Our target is a protein of the SMI1/KNR4 family, from Bacillales. The site is a helical stretch near its C-terminus, flanked by a strand on one side and an N-terminal loop on the other.

The target sequence: MIFEKISFYPGKITYEDFDIDINKPLDFEDDGLKEDMFKVQYPDNFILDIGWYSGVNKFNIYIIKDFDWDNPIKKTECDLVDLYSKTETYAVYIRDLLSN

The starting binder, an antibody Fv: VH: QVQLQQSDAELVKPGASVKISCKASGYDFTEYLMHWVKQKPEQGLEWIGYIDPDNGITKYNEKFKGKATLTADKSSSTAYMQLNSLTSEDSAVYFCKMGHPGYWGQGTTLTVSS VL: DIVMTQSQKFMSTSLGNRVSVTCKASQNIGNNVAWFQQKPGQSPKTLIYSASNRLSGVPDRFTGSGSGTDFTLTINNVQSEDLAEYFCQQNFNLPNTFGGGTKLEIK

Here is the predicted structure of the unmutated complex.
């Protein structure tokens, strides 16, 4: 798993489909680059979502609340080199938000 | 390179308020939570709270509710912590700390002298 | 609150030795531990995050290990500039909490 050292607690990974070789330069024609690549479901209807948007040739990382995809809590675009670190940042961010 | 530059040391009288600043550079200020930490030699390190500079959402350690107020100014990439109703127990070094992976400011020494 | 315990308050060693600083969490926190170095008169500096990941610019003689409840910072080939206090911190739950610190002396 690409994110095996990232804790997503208290979320649960509900979708993971990374069919790309992260140790090679990206091939923008790779069928593994798709809009639904990784999803974590959290309490309080928070979702962390990762996909590839071919229109801009970037990964998109979203934090969504209450299924409001039009108004994400957080959204960022990144290249593969930054994907792990930004995903970890967002996982820690959600965990801190949901702590009591 | 990430840098968190805090305001200068403060010497204040009991009952006063103080506002400590933390100016961020070298990263996207709005993408990370900003945490605040208190350090006293005999009591160690204590987490005060955080602010999300993007939207102003805060969370406080229960021990510091009513004592600390966290704010942020996106346009200047600066976070602030106001401490109210100061007593000698508030004398400490205060740090801002970027969220994960966790870069620290240089610290601001607060001395509350009766 | 999660209690982080560093049972050794003081440690003394010689240049070139290997030392291990330990930290115990009061519950399972996965790998959600960071280690900080604080030299006298200075602010803390992050060495290790996520239990074992070295922050950029940190010498490779610093290593972190452990998961769950028991965590270790190991300093190989101790140098004179390693004179500092070392803290663990959990970032699993709020409030984030710190160990009491371990002061390392170089003789």

Residues are numbered sequentially along each chain, not by an antibody convention. Every structure and outcome we discuss is computed, and none is measured.

## Mutant 1

The predicted affinity of the mutant with heavy-chain D54K and H100F and light-chain Y49H comes out far behind the starting design, our first running best. No reliable pose emerges. Asp54 had paired with target Lys74, while His100 and Tyr49 both met target Glu88. Lysine facing lysine could repel, and phenylalanine cannot make histidine's hydrogen bond.

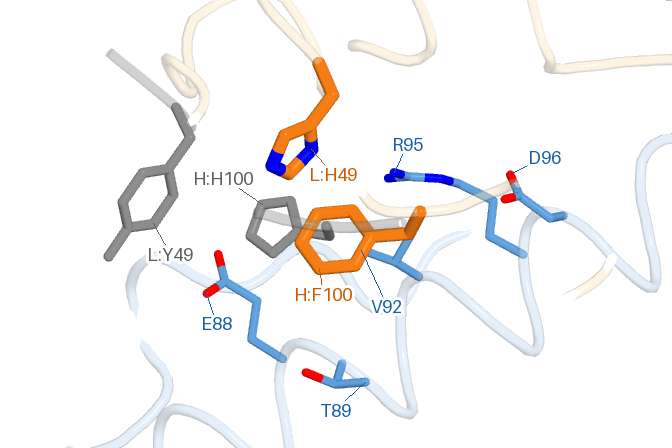
Heavy-chain H100F and light-chain Y49H near target Glu88 and Val92, with old side chains gray, new ones orange and target residues blue. Each close-up shows one of several predicted models, with close polar atoms joined by dashes; the description keeps to bonds found in a majority of the models.

## Mutant 2

With heavy-chain Y50S and K59F and light-chain S52T, predicted affinity falls steeply, and the pose is again uncertain. Tyr50 and Lys59 had hydrogen-bonded to the target backbone at Asp96, Leu97 and Ser99, whereas Ser52 only grazed Lys5. Serine is probably too short to replace the tyrosine, and phenylalanine's side chain has no donor.

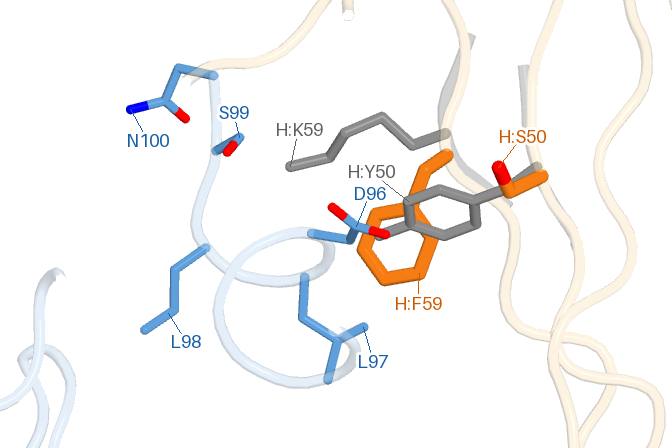
Heavy-chain Y50S and K59F, laid onto the earlier pose, near target Asp96, Leu97 and Ser99.

## Mutant 3

Light-chain G30R and F92I send predicted binding up. Arg30 rests against target Tyr9, where glycine made no lasting contact. Ile92 keeps phenylalanine's contact with that ring but drops a backbone hydrogen bond to target Arg95. Fuller coverage of Tyr9 may outweigh the loss. This becomes the running best.

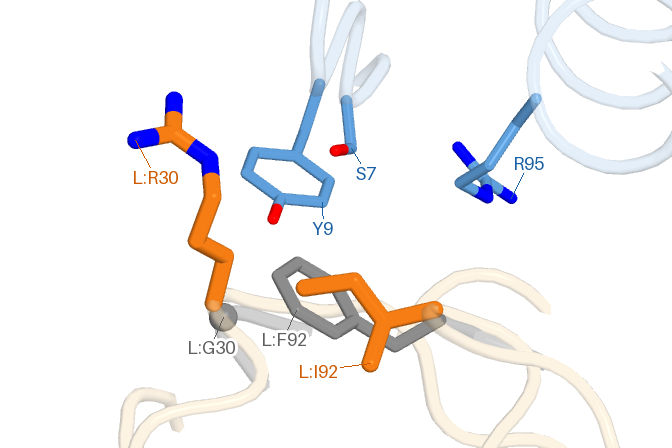
Light-chain G30R and F92I beside target Tyr9 and Arg95.

## Mutant 4

The mutant with heavy-chain D54S and light-chain N91R comes out behind in predicted affinity. Arg91 keeps the backbone bond to target Arg95 and adds a salt bridge to Asp96, but Ser54 gives up the bridge to target Lys74. The new charge pair apparently does not repay the old one, and we keep neither substitution.

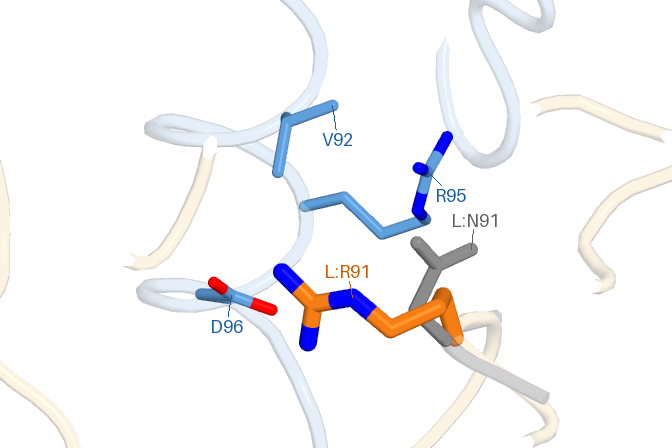
Light-chain N91R near target Arg95 and Asp96.

## Mutant 5

With heavy-chain Y32H alone, predicted affinity rises. Both rings lie against target Thr89, and light-chain Asn53 actually loses a hydrogen bond to target Tyr84, so the contacts do not explain the gain. His32 joins the running best.

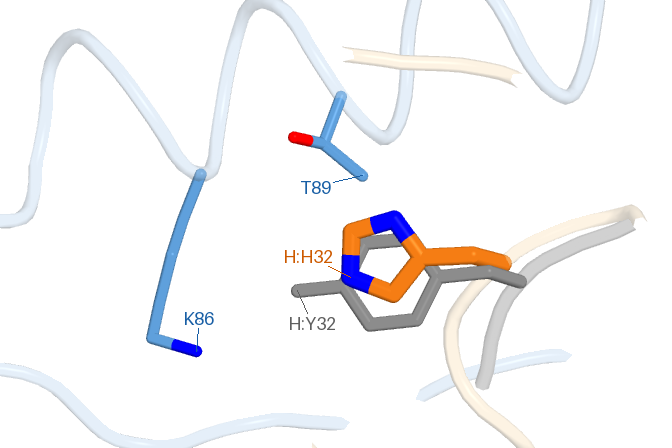
Heavy-chain Y32H beside target Lys86 and Thr89.

## Mutant 6

Heavy-chain H32Y and light-chain R30Y take predicted binding down. The tyrosines keep their predecessors' contacts, with target Thr89 and Tyr9 respectively. Elsewhere, heavy-chain Glu31 stops packing against target Tyr90, and His100 loses its hydrogen bond to target Glu88. Undoing the previous gain could be enough to account for this, so the running best stands.

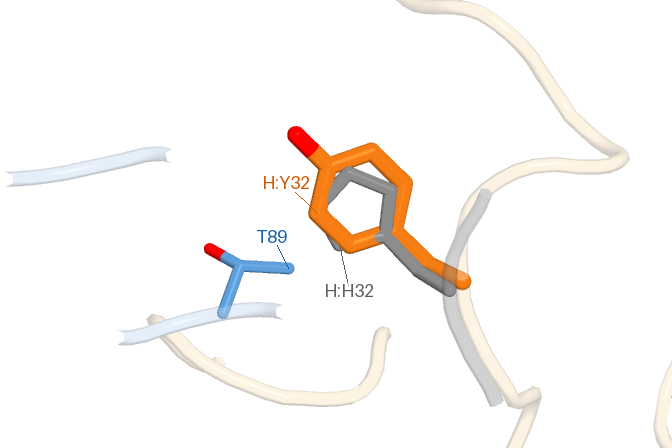
Heavy-chain H32Y against target Thr89.

## Mutant 7

Combining heavy-chain G99S with light-chain S52D and N96H puts predicted affinity ahead. Two light-chain positions that had no stable contact now find partners: Asp52 forms a salt bridge with target Lys5, and His96 hydrogen-bonds to target Asp96. The new serine only brushes target Val92 and Asp96. The complementary polar pairs are a plausible cause, and all three substitutions carry forward.

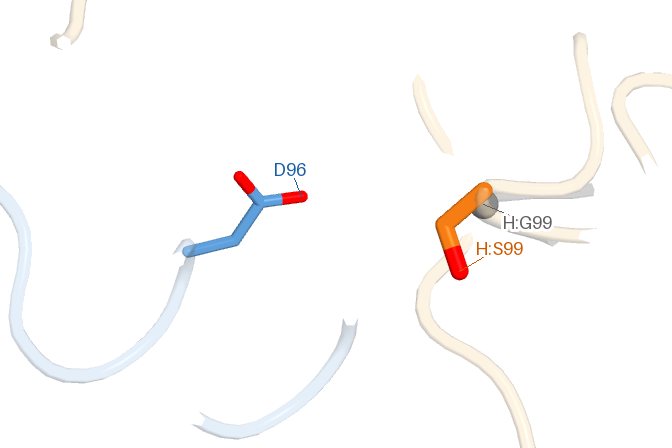
Heavy-chain G99S near target Asp96.

## Mutant 8

With heavy-chain E31R and K59E and light-chain N53R, predicted affinity falls sharply, and the binder adopts a different pose. Position 31 leaves target Tyr90 for Tyr9, position 59 loses its bonds to the target's C-terminal backbone, and position 53 leaves target Lys5. Two charge reversals and an arginine placed beside a lysine probably make the original orientation unfavorable.

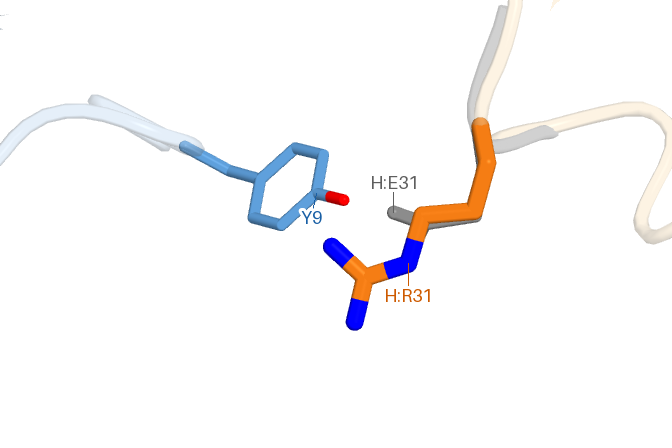
Heavy-chain E31R near target Tyr9, with the old binder laid onto the new pose.

## Mutant 9

Heavy-chain E31I with light-chain I92N and L94W drives predicted binding far down. Ile31 cannot make glutamate's hydrogen bond to target Tyr90, and Asn92 only skims target Tyr9. Trp94 spreads over target Asp96, Ser99 and Asn100, and new hydrogen bonds appear elsewhere, but heavy-chain Tyr50 and Lys59 lose theirs to the target backbone. The bulky indole may be displacing that segment.

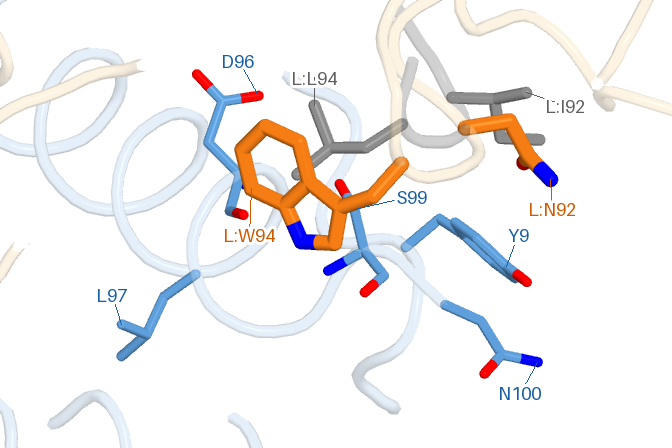
Light-chain I92N and L94W near target Tyr9, Asp96, Ser99 and Asn100.

## Mutant 10

The predicted affinity of the light-chain R30Y and L94F mutant comes out far behind. Tyr30 still covers target Tyr9, and Phe94 extends leucine's contact from target Ser99 to Asn100. However, heavy-chain Tyr50 loses its hold on target Asp96, and Lys59 its bond to the Leu97 backbone. For a second time, a ring at position 94 accompanies disruption of these neighbors.

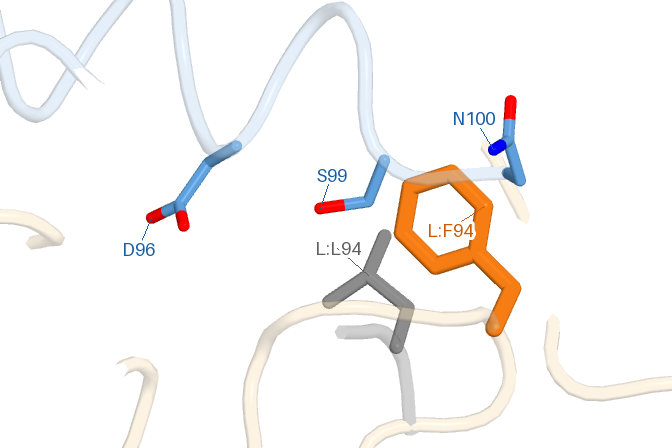
Light-chain L94F beside target Asp96, Ser99 and Asn100.

## Mutant 11

With heavy-chain L33R, Y50G and D52S, predicted affinity plunges, and no dependable pose is found. Leu33 and Tyr50 had covered target Tyr93 and Asp96, while Asp52 bonded to both Lys74 and Tyr93. Putting a charge into that packing while stripping two side chains back likely dismantles the center of the interface.

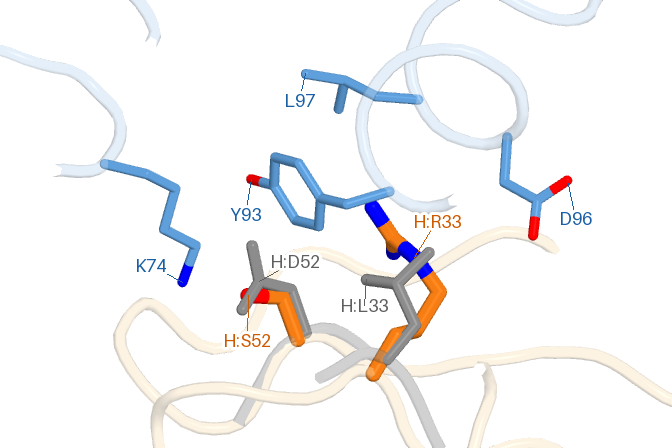
Heavy-chain L33R and D52S, laid onto the earlier pose, near target Lys74, Tyr93 and Asp96.

## Mutant 12

Heavy-chain S99A leaves predicted binding about flat. Alanine, like serine, makes only glancing contact with target Val92 and Asp96, although light-chain Asn53 lets go of target Lys5. The hydroxyl seems dispensable, but the running best keeps its serine.

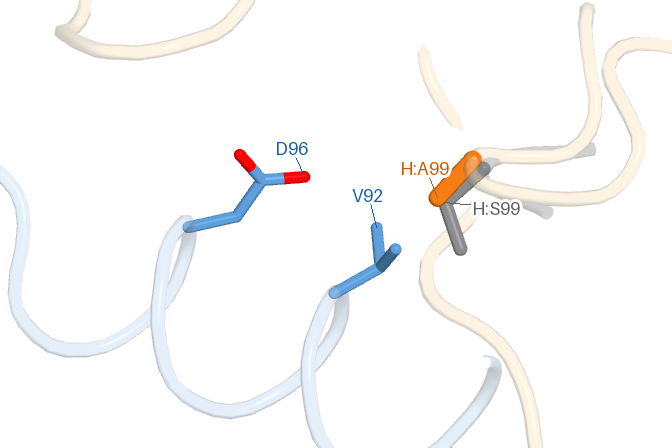
Heavy-chain S99A near target Val92 and Asp96.

## Mutant 13

The mutant with heavy-chain H35Y and light-chain R30E comes out ahead in predicted affinity. Tyr35 preserves histidine's hydrogen bond to target Asp96, while Glu30 touches target Tyr9 more lightly than arginine did. Heavy-chain Lys59 and light-chain Leu94 gain contacts with Asp96, though heavy-chain Tyr50 loses its backbone bond there. A better fit around Asp96 may be responsible, and both substitutions stay.

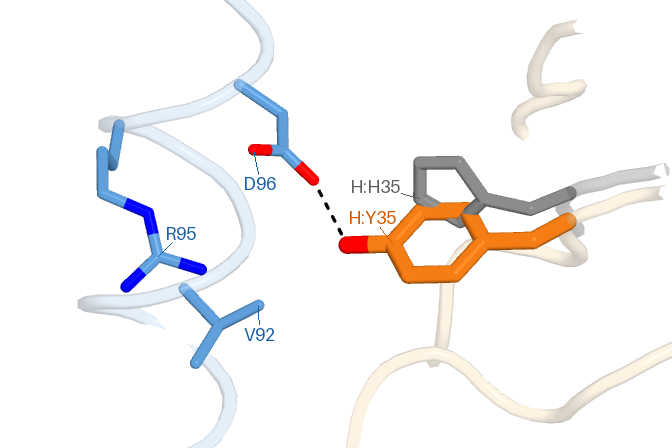
Heavy-chain H35Y near target Arg95 and Asp96.

## Mutant 14

With heavy-chain I57N and light-chain N32L and N53I, predicted affinity rises. Leu32 trades hydrogen bonds to target Ser7 and Arg95 for packing against Tyr9 and Arg95. Ile53 settles against target Lys5, light-chain Glu30 now packs against Tyr9, and position 57 remains out of steady contact. Arginine and lysine have long hydrocarbon stems, which may suit these nonpolar partners. We have a new running best.

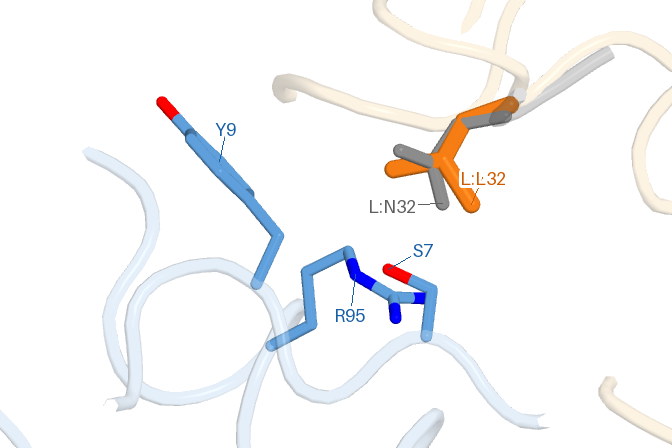
Light-chain N32L among target Ser7, Tyr9 and Arg95.

## Mutant 15

Heavy-chain S99L with light-chain E30D and L32I brings predicted binding far down. Leu99 now presses on target Val92 and Ile32 adds contact with target Ser7, but the shorter Asp30 hardly reaches Tyr9. Heavy-chain Leu33 and Lys59 lose packing against target Asp96 and Leu97, respectively. Crowding at position 99 is one possible cause, though it is not tested alone.

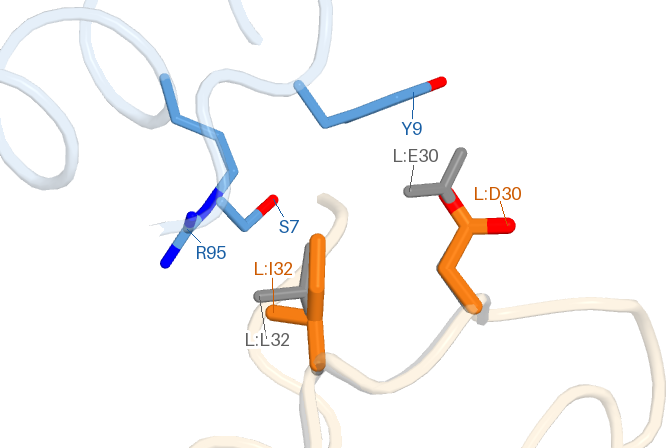
Light-chain E30D and L32I near target Ser7, Tyr9 and Arg95.

## Mutant 16

The mutant with heavy-chain D54P and light-chain L32F and L94A comes out far behind in predicted affinity. Phe32 adds target Ser7 to leucine's contacts, but Pro54 forfeits the salt bridge to target Lys74, and Ala94 largely withdraws from target Asp96 and Ser99. Heavy-chain Lys59 also releases target Leu97. Weakening two separate anchors probably outweighs anything the ring adds.

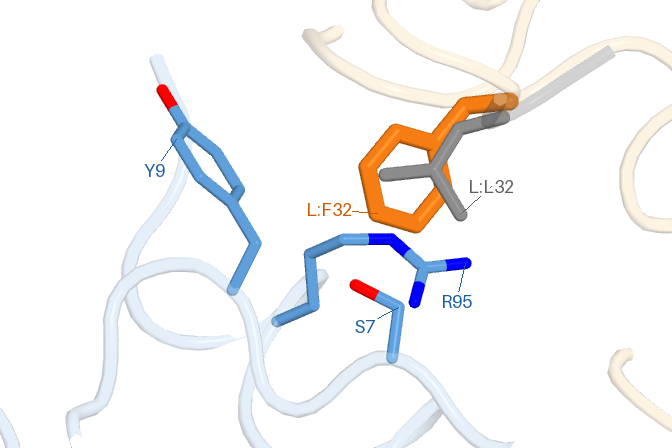
Light-chain L32F beside target Ser7, Tyr9 and Arg95.

## What the target asks for

The overall best is mutant 14, with a confidently modelled interface and predicted binding far better than at the start. It carries heavy-chain Y32H, H35Y, I57N and G99S, and light-chain G30E, N32L, S52D, N53I, F92I and N96H.

Its sequence: VH: QVQLQQSDAELVKPGASVKISCKASGYDFTEHLMYWVKQKPEQGLEWIGYIDPDNGNTKYNEKFKGKATLTADKSSSTAYMQLNSLTSEDSAVYFCKMSHPGYWGQGTTLTVSS VL: DIVMTQSQKFMSTSLGNRVSVTCKASQNIENLVAWFQQKPGQSPKTLIYSADIRLSGVPDRFTGSGSGTDFTLTINNVQSEDLAEYFCQQNINLPHTFGGGTKLEIK

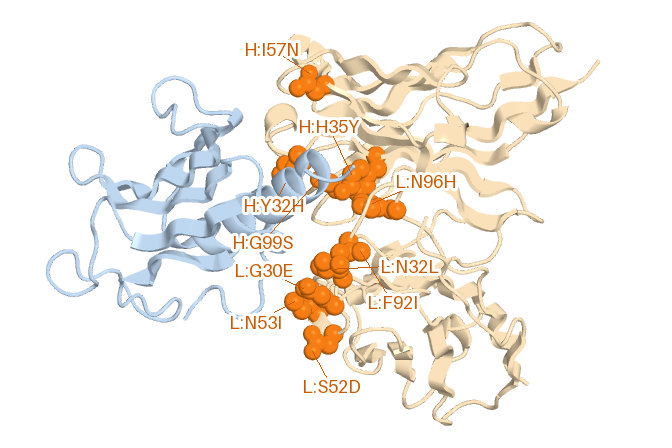
The final complex, with the target pale blue, the binder pale orange and side chains that differ from the start shown as orange spheres.

Most substitutions came in groups, so our residue-level lessons are largely inferences. On the heavy chain, the predictions favor aspartates at 52 and 54 facing target Lys74, and Glu31 near target Lys86. They favor Leu33, Tyr35 and Tyr50 around target Tyr93 and Asp96, with Lys59 donating hydrogen bonds to the C-terminal backbone. His100 suits target Glu88 and Val92, histidine does better than tyrosine at 32, and serine or alanine serves at 99.

On the light chain, they favor hydrogen-bond donors, Tyr49 and His96, for target Glu88 and Asp96. Aliphatic side chains at 32, 53 and 92 suit the patch formed by target Lys5, Tyr9 and Arg95, with Glu30 long enough to reach Tyr9. Leucine fits at 94, where every larger or smaller replacement belonged to a much poorer mutant.

Finally, the predictions argue against removing or reversing the heavy-chain charges, cutting back Tyr50, or adding bulk that wins a local contact while loosening the hold on the target's C-terminal end.